# Designing a minibinder against a DUF4325 domain-containing protein

The target is a DUF4325 domain-containing protein from Methanosarcinaceae.

Target sequence: MIDTVKIRVADSVGSGFCVASGDGQRIHEAIVGAFHINKKVKLSFSEVTDLTAAFLNAAIGQLYGKFSENFIREYLSVEDLSKEDLILFKKVVDRAKGYFKNPEPYRLAVQDVIGENDE

Starting binder: MNIKEFVKENLKDILKEFKNEGFLDSEESKAFVFFFIGSLYEDSEEYLESGDDDDGFDYEDFEEKFKKQLSDAKEFFKKKKKQ

Co-folded model of the target and the binder:
């Protein structure tokens, strides 16, 4: 059996207020570190009261740029998400998959705006 | 509203500021910003569909929260970029 690391998100953040992408990045690095040494990760969202797409994009969404969907499905599990937060989680995952398959529209949108208004 | 229009109307000044601060210099930072913008764009459309009938959606509060989140991410990625 492959070892599993349990990460309580609220404990790692220091509160149930999981809204900042910087806190999400800290969770992301813990997940990547565990994956690197061939450990599965179980994320517990127990006692999380506020959850945002910004946090989840940093923590979870970025994984889809580094690991295959099959690897993530086998090595990452989540628990203690409310019904509403699970919907948000799924949206973040679906958006991340789409972005890493085709980032060009987003890049062009930013370049068009920034380059258009340059002096 | 499409993503180009969303960026132009809501994020133009913030993105110029981040460009000037060097947040858009690396491919990693760009990817995060682009990915984050897409997520906010989707959330914005969902938020408007949730029953807000133009009677008080606080775009200024939304922009302030968005700025703070990107600024926090920018500082975190700057630290990693420097090693």
């Amino acid at each position: 059996m492959i070892d599993t690391v349990k990460i309580r998100v609220a404990d790692s953040v220091g509160s149930g207020f999981c809204v900042a992408s910087g806190d999400g990045q800290r969770i992301h690095e813990a997940i990547v570190g565990a994956f690197h040494i061939n450990k599965k990760v179980k994320l517990s969202f127990s006692e999380v009261t506020d959850l945002t797409a910004a946090f989840l994009n940093a923590a979870i969404g970025q994984l889809y740029g580094k690991f295959s969907e099959n690897f993530i499905r086998e090595y990452l599990s989540v628990e203690d998400l409310s019904k509403e937060d699970l919907i948000l989680f799924k949206k973040v995952v679906d958006r991340a998959k789409g972005y890493f398959k085709n980032p060009e529209p987003y890049r062009l949108a930013v370049q068009d705006v920034i380059g258009e208004n340059d002096e | 509203m499409n993503i180009k229009e969303f960026v132009k109307e809501n994020l133009k000044d913030i993105l110029k500021e981040f460009k000037n601060e060097g947040f858009l210099d690396s491919e990693e930072s760009k990817a995060f910003v682009f990915f984050f913008i897409g997520s906010l764009y989707e959330d914005s459309e969902e938020y408007l569909e949730s029953g807000d009938d133009d009677d008080g959606f606080d775009y200024e509060d939304f922009e302030e929260k968005f700025k703070k989140q990107l600024s926090d991410a920018k500082e975190f990625f700057k630290k990693k970029k420097k090693q």

All structures and binding effects described here are computed predictions, not laboratory measurements.

## Binder helix 3

Step 1 makes the binder mutation Asp72→Glu, which ranks lower than the starting design, our first reference. The side chain grows by a methylene and keeps its charge. Neither design is placed reliably on the target, so contacts cannot explain the difference.

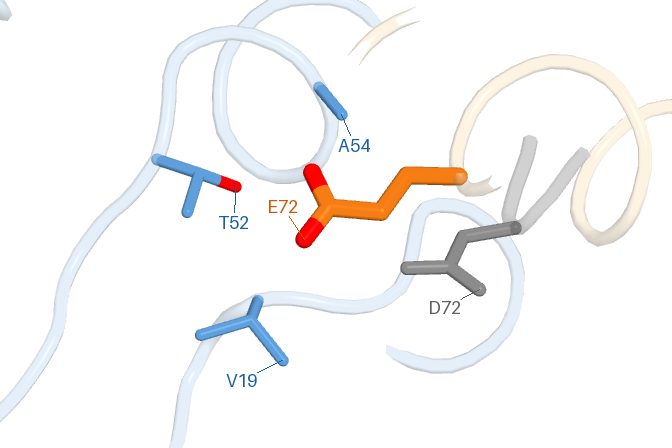
Asp72→Glu near target Val19, Thr52 and Ala54, with the old binder overlaid on the new pose (old side chain gray, new orange, target residues blue). In every panel, a dashed line is a polar contact in that particular model; the description keeps to bonds found in a majority of the models.

Step 2, Phe76→Met, is expected to enhance affinity greatly. The binder now adopts a well-defined pose, with Met76 against target Ser21 and Gln25. A flexible, unbranched side chain may fit this surface more easily than a rigid ring. This design becomes the reference.

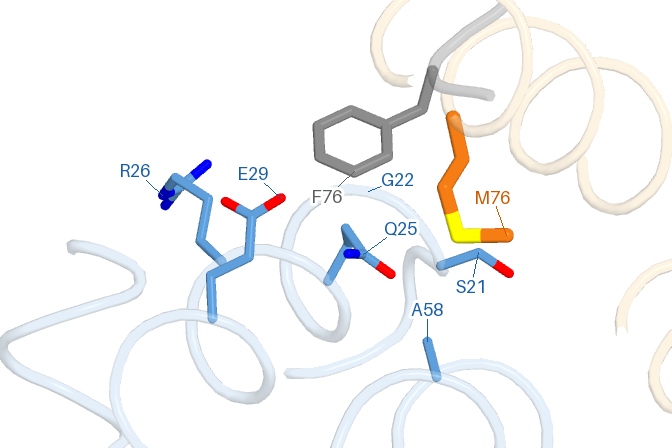
Phe76→Met beside target Ser21, Gly22 and Gln25.

## The face of binder helix 2

In step 3, Ser39→Ala gives a large predicted loss. Ser39 only grazes target Asn57, Arg95 and Tyr106, yet without its hydroxyl the pose becomes uncertain. A polar group may suit these neighbours, though such light contacts hardly explain the size of the effect.

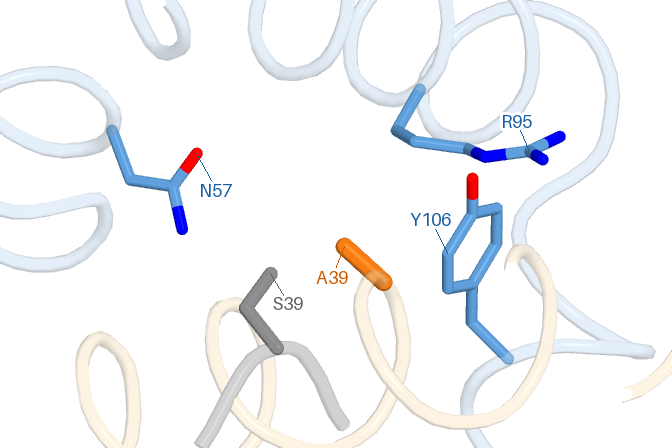
Ser39→Ala among target Asn57, Arg95 and Tyr106.

Step 4 introduces Phe36→His, and the variant is predicted to bind far worse. Phe36 rests against target Asn57, Ala58 and Gln62, whereas the variant has no dependable placement. The smaller, more polar imidazole probably covers this patch less well.

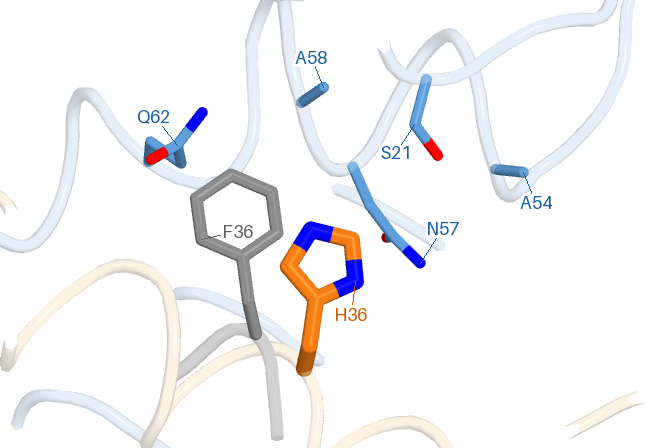
Phe36→His with target Asn57, Ala58 and Gln62.

Step 5 combines Phe36→Leu, Ile37→Met, Glu42→Asp and Met76→Gln, and ranks far lower. In the reference, Glu42 forms a salt bridge with target Arg95 and a hydrogen bond to Tyr106, partners that a shorter aspartate might not reach. The packing residues Phe36 and Met76 also change, as does Ile37, which skims target Val110. The new pose is unresolved, and no single mutation can be blamed.

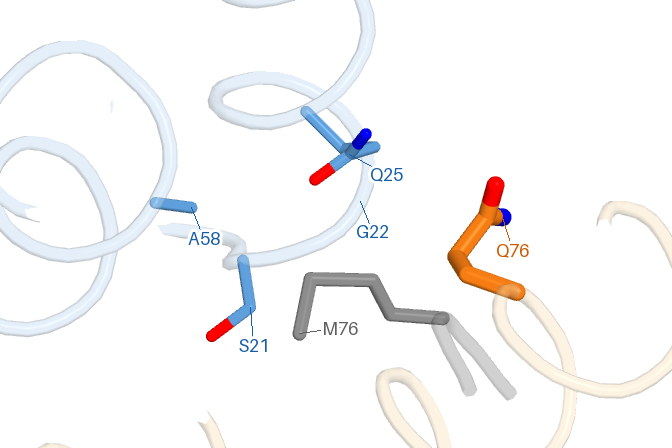
Met76→Gln near target Ser21 and Gln25, with the variant overlaid on the earlier design's pose.

Together, Phe32→Tyr, Phe34→Leu, Phe35→Leu and Asp43→Asn in step 6 are expected to reduce affinity sharply. Each original ring covers its own patch of target: Phe32 meets Gln62, Gly65, Lys66 and Phe100; Phe34 meets Arg107, Val110 and Gln111; and Phe35 meets Asn57, Gly61, Ala96, Tyr99 and Phe100. Asp43 pairs with target Lys91 and Arg95. Removing aromatic surface and a charge at once could explain why no clear pose remains.

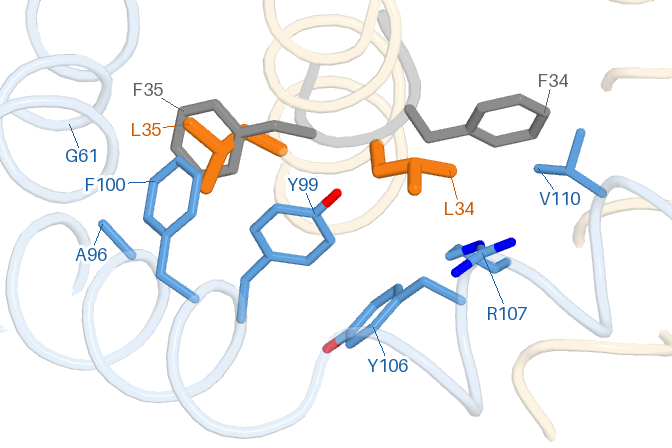
Phe35→Leu and Phe34→Leu with target Tyr99, Phe100, Arg107 and Val110.

Step 7, Tyr41→Leu, ranks far lower. Tyr41 lies against target Val113, and leucine keeps that contact while adding Val110. Elsewhere, binder Lys8 gains target Val113, and binder Lys30 loses contact with the like-charged target Arg107. These shifts do not account for the result.

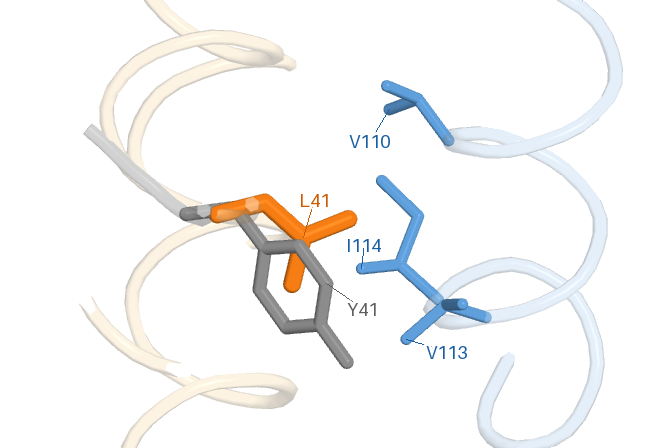
Tyr41→Leu beside target Val110, Val113 and Ile114.

## Binder helices 1 and 2

Step 8 brings together Lys12→Tyr, Phe35→Ile, Phe36→Tyr and Glu42→Leu, for a large predicted loss. Lys12, in helix 1, only brushes target Ile114, Gly115 and Glu116. The helix 2 mutations look more consequential, since they alter well-packed rings and remove an acid paired with target Arg95. With the variant's placement uncertain, this remains an inference.

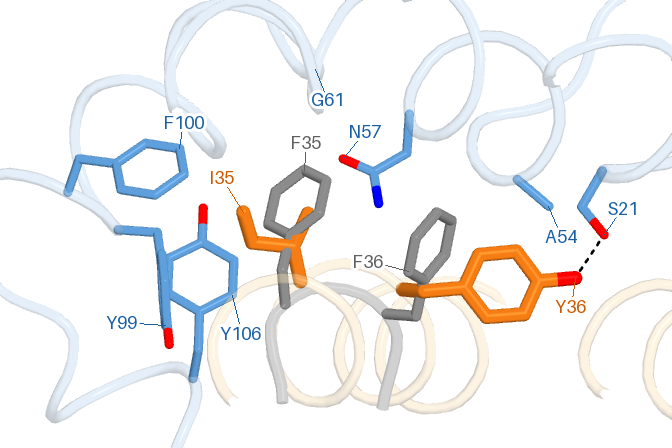
Phe35→Ile and Phe36→Tyr with target Asn57, Gly61, Tyr99 and Phe100.

With Glu46→Lys in step 9, the design is predicted to bind far worse. Glu46, in helix 2, forms salt bridges with target Lys91 and Arg95. Reversing its charge presumably turns attraction into repulsion, and the binder no longer settles into a reliable pose.

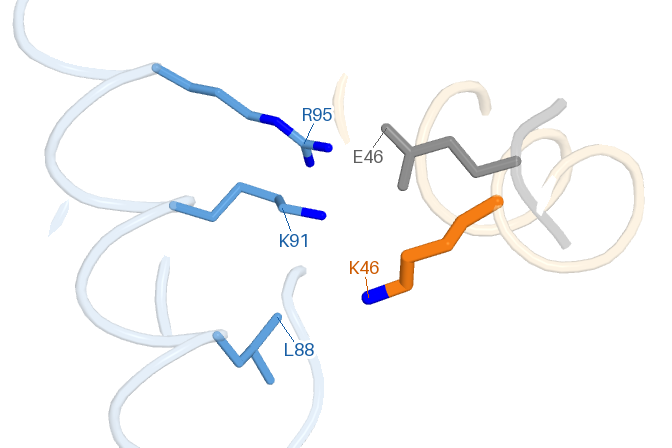
Glu46→Lys near target Leu88, Lys91 and Arg95.

Step 10, Leu11→Ile, is expected to reduce affinity greatly. Leu11 in helix 1 sits against target Ile114, which isoleucine scarcely reaches. Binder Lys8 shifts from target Ile114 to Val113, while binder Lys12 moves onto Ile114. The two side chains are isomers, so shape is the likely issue: isoleucine branches closer to the backbone.

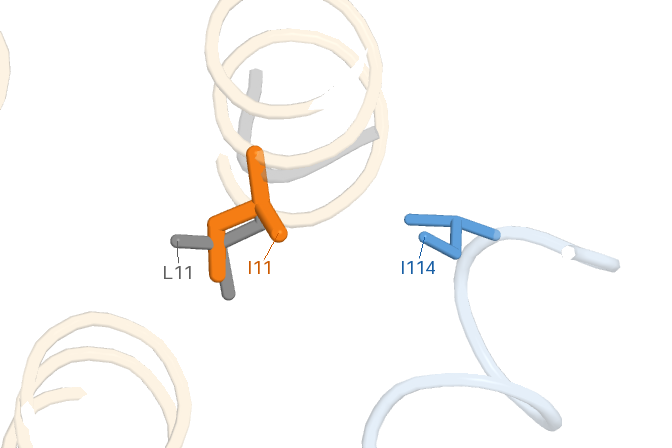
Leu11→Ile beside target Ile114.

Step 11 applies Phe34→Leu, Phe35→Tyr, Ser39→Thr and Tyr41→Ile, and the result ranks far lower. Locally, the contacts look reasonable. Tyr35 and Thr39 both hydrogen-bond to target Asn57, Leu34 trades target Gln111 for Tyr99 and Tyr106, and Ile41 adds target Val110. However, binder Leu11 loses its packing against target Ile114, recalling step 10, and the ring at 41 disappears, as in step 7. Either could contribute, but neither is isolated here.

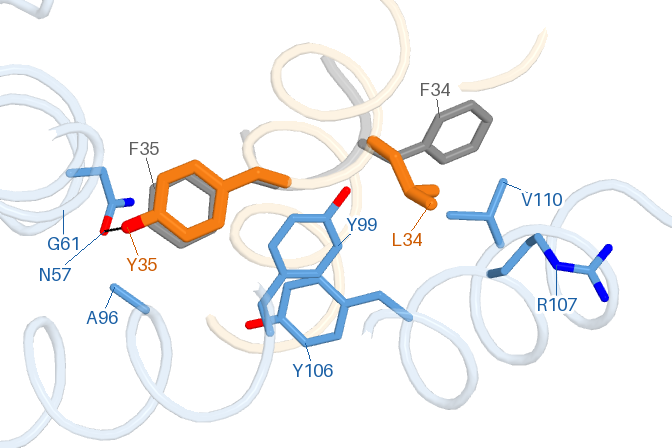
Phe35→Tyr and Phe34→Leu with target Asn57, Tyr99, Tyr106 and Val110.

## Across the three binder helices

The mutations of step 12, Leu15→Lys, Phe35→Tyr, Ala73→Leu and Lys80→Ile, produce a large predicted gain. Where Leu15 only grazes target Ile114, Lys15 lies against it and forms a salt bridge with Asp118, a good match for a hydrocarbon stem with a charged tip. Tyr35 retains the phenylalanine's packing and backbone hydrogen bond to target Tyr99, and adds a hydrogen bond to Asn57.

In helix 3, Leu73 makes slight contact with target Ser21, and Ile80 stays against target Gln25 but gives up the lysine's hydrogen bond to Gln62. Binder Ser39 also gains a backbone hydrogen bond to target Arg95, and Met76 extends its packing to target Gly22. The credit belongs to the set, especially as Tyr35 also appears in step 11. All four mutations join Met76 in the new reference.

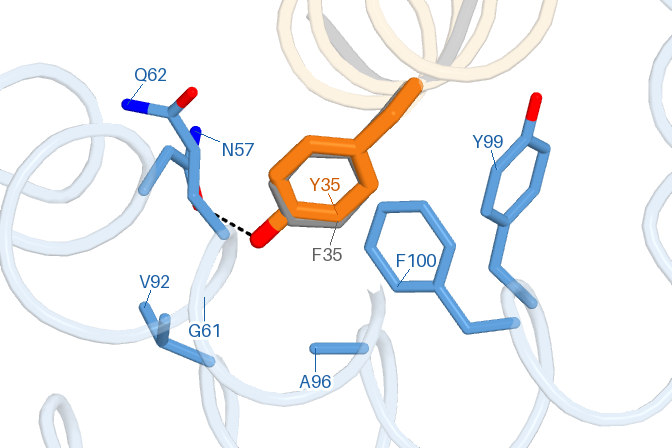
Phe35→Tyr among target Asn57, Gly61, Ala96, Tyr99 and Phe100.

## Around the aromatic residues of binder helix 2

Step 13 tests Phe36→Leu alone, and it ranks lower. Leucine loses the packing against target Ala58 and Gln62 and hardly reaches Asn57, while binder Tyr35 loses its backbone hydrogen bond to target Tyr99. Taken with step 4, this suggests that the site prefers a side chain that is both broad and nonpolar.

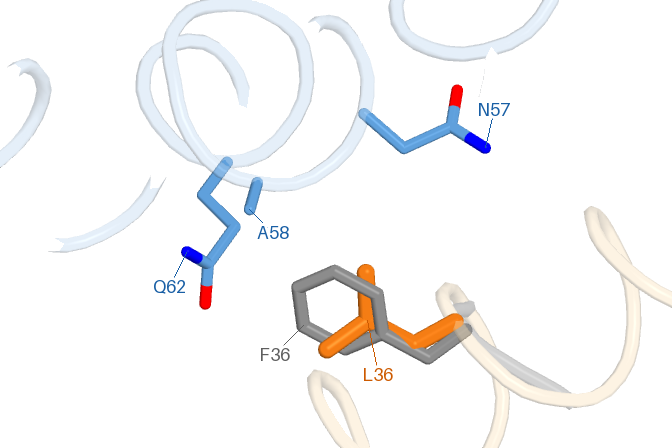
Phe36→Leu with target Asn57, Ala58 and Gln62.

Ala31→Leu, in step 14, leaves predicted affinity essentially unchanged. Leucine preserves the backbone hydrogen bond to target Tyr99 and adds packing against Tyr99, Phe100 and Pro103. Meanwhile, binder Gln83 loses its hydrogen bond to target Glu29, and binder Lys30 parts from target Arg107. These changes may offset one another. The reference keeps Ala31.

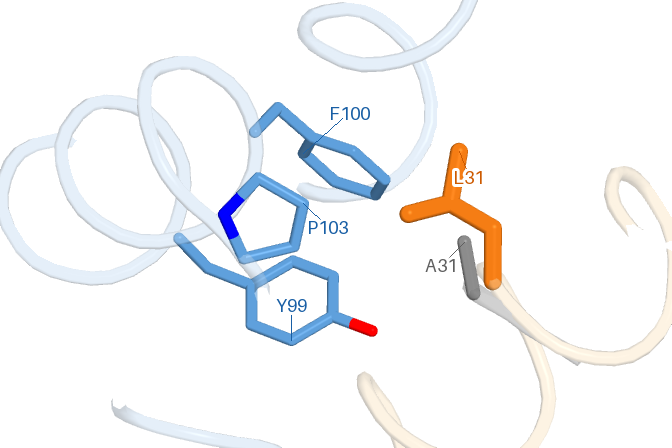
Ala31→Leu beside target Tyr99, Phe100 and Pro103.

Step 15 combines Lys19→Glu, Tyr35→Trp, Glu46→Ser and Ile80→Ala, and is predicted to bind far worse. No trustworthy pose emerges, and each mutation is a plausible cause. Glu19 puts an acid where lysine brushes target Asp118 and Glu119, and tryptophan may crowd the tyrosine's site. Serine cannot form salt bridges with target Lys91 and Arg95, and alanine offers target Gln25 little surface.

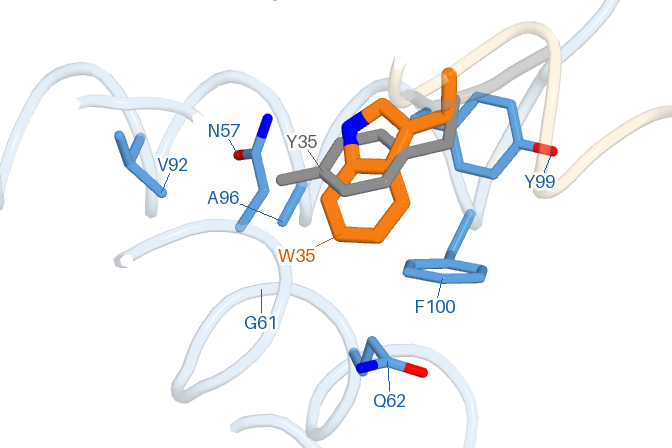
Tyr35→Trp among target Asn57, Gly61, Tyr99 and Phe100.

In step 16, Tyr35→His brings a large predicted loss. Histidine still hydrogen-bonds to target Asn57, but loses the packing against Gly61 and Phe100 and the backbone hydrogen bond to Tyr99. The backbone bond between binder Ser39 and target Arg95 goes too. A bond to Asn57 apparently cannot make up for a smaller ring.

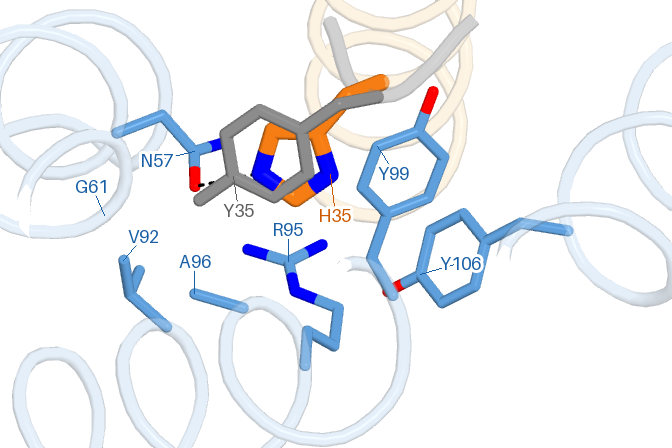
Tyr35→His with target Asn57, Gly61, Ala96 and Tyr99.

Step 17 makes Lys12→Tyr, Phe34→Tyr, Tyr35→His and Leu73→Tyr, which together rank far lower. Lys12 and Leu73 make only glancing contacts in the reference, whereas Phe34 sits against target Arg107, Val110 and Gln111. The variant cannot be placed with confidence. Given step 16, His35 may be enough to explain the ranking, so little can be concluded about the tyrosines.

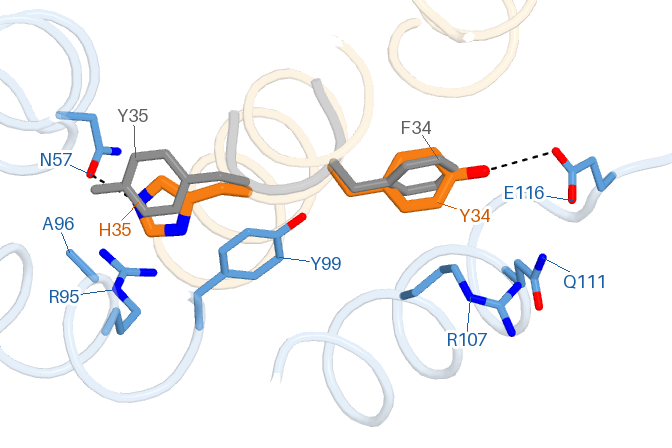
Tyr35→His and Phe34→Tyr with target Asn57, Tyr99, Arg107 and Gln111.

## The whole interface

The best design is that of step 12, which ranks far higher than the start and carries Leu15→Lys, Phe35→Tyr, Ala73→Leu, Phe76→Met and Lys80→Ile.

Final binder: MNIKEFVKENLKDIKKEFKNEGFLDSEESKAFVFYFIGSLYEDSEEYLESGDDDDGFDYEDFEEKFKKQLSDLKEMFKKIKKQ

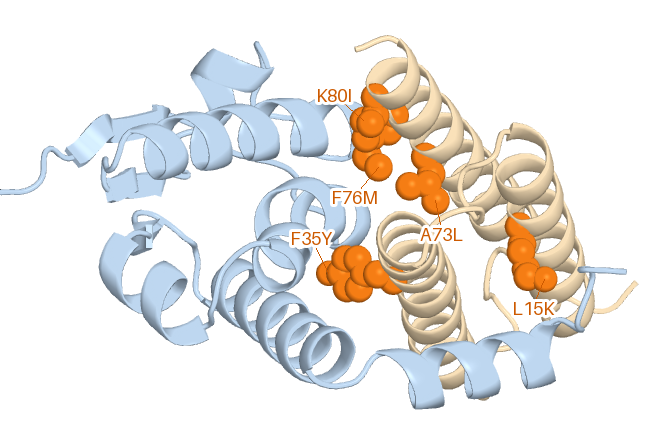
The final complex, with the target pale blue, the binder pale orange and side chains that differ from the start as orange spheres.

The predictions favor a binder whose helix 2 presents aromatic rings followed by acids. Phe32, Phe34, Tyr35 and Phe36 cover the target around Asn57, Gln62, Tyr99, Phe100 and Val110, and Tyr41 meets target Val113. Single mutations support tyrosine at 35 and 41, phenylalanine at 36 and serine at 39. Glu42, Asp43 and Glu46 complement the basic patch formed by target Lys91 and Arg95, though only Glu46 is tested alone.

On the flanks, the predictions favor Leu11 against target Ile114 and a flexible Met76 against target Ser21, Gly22 and Gln25. Lys15, reaching target Asp118, and Ile80, on target Gln25, are supported only as part of a set.

The changes they disfavor are smaller or nonaromatic replacements for the helix 2 rings, positive charge facing the basic patch, alanine at 39 and isoleucine at 11. Extra bulk at 31 brings no predicted benefit, even though it adds contacts.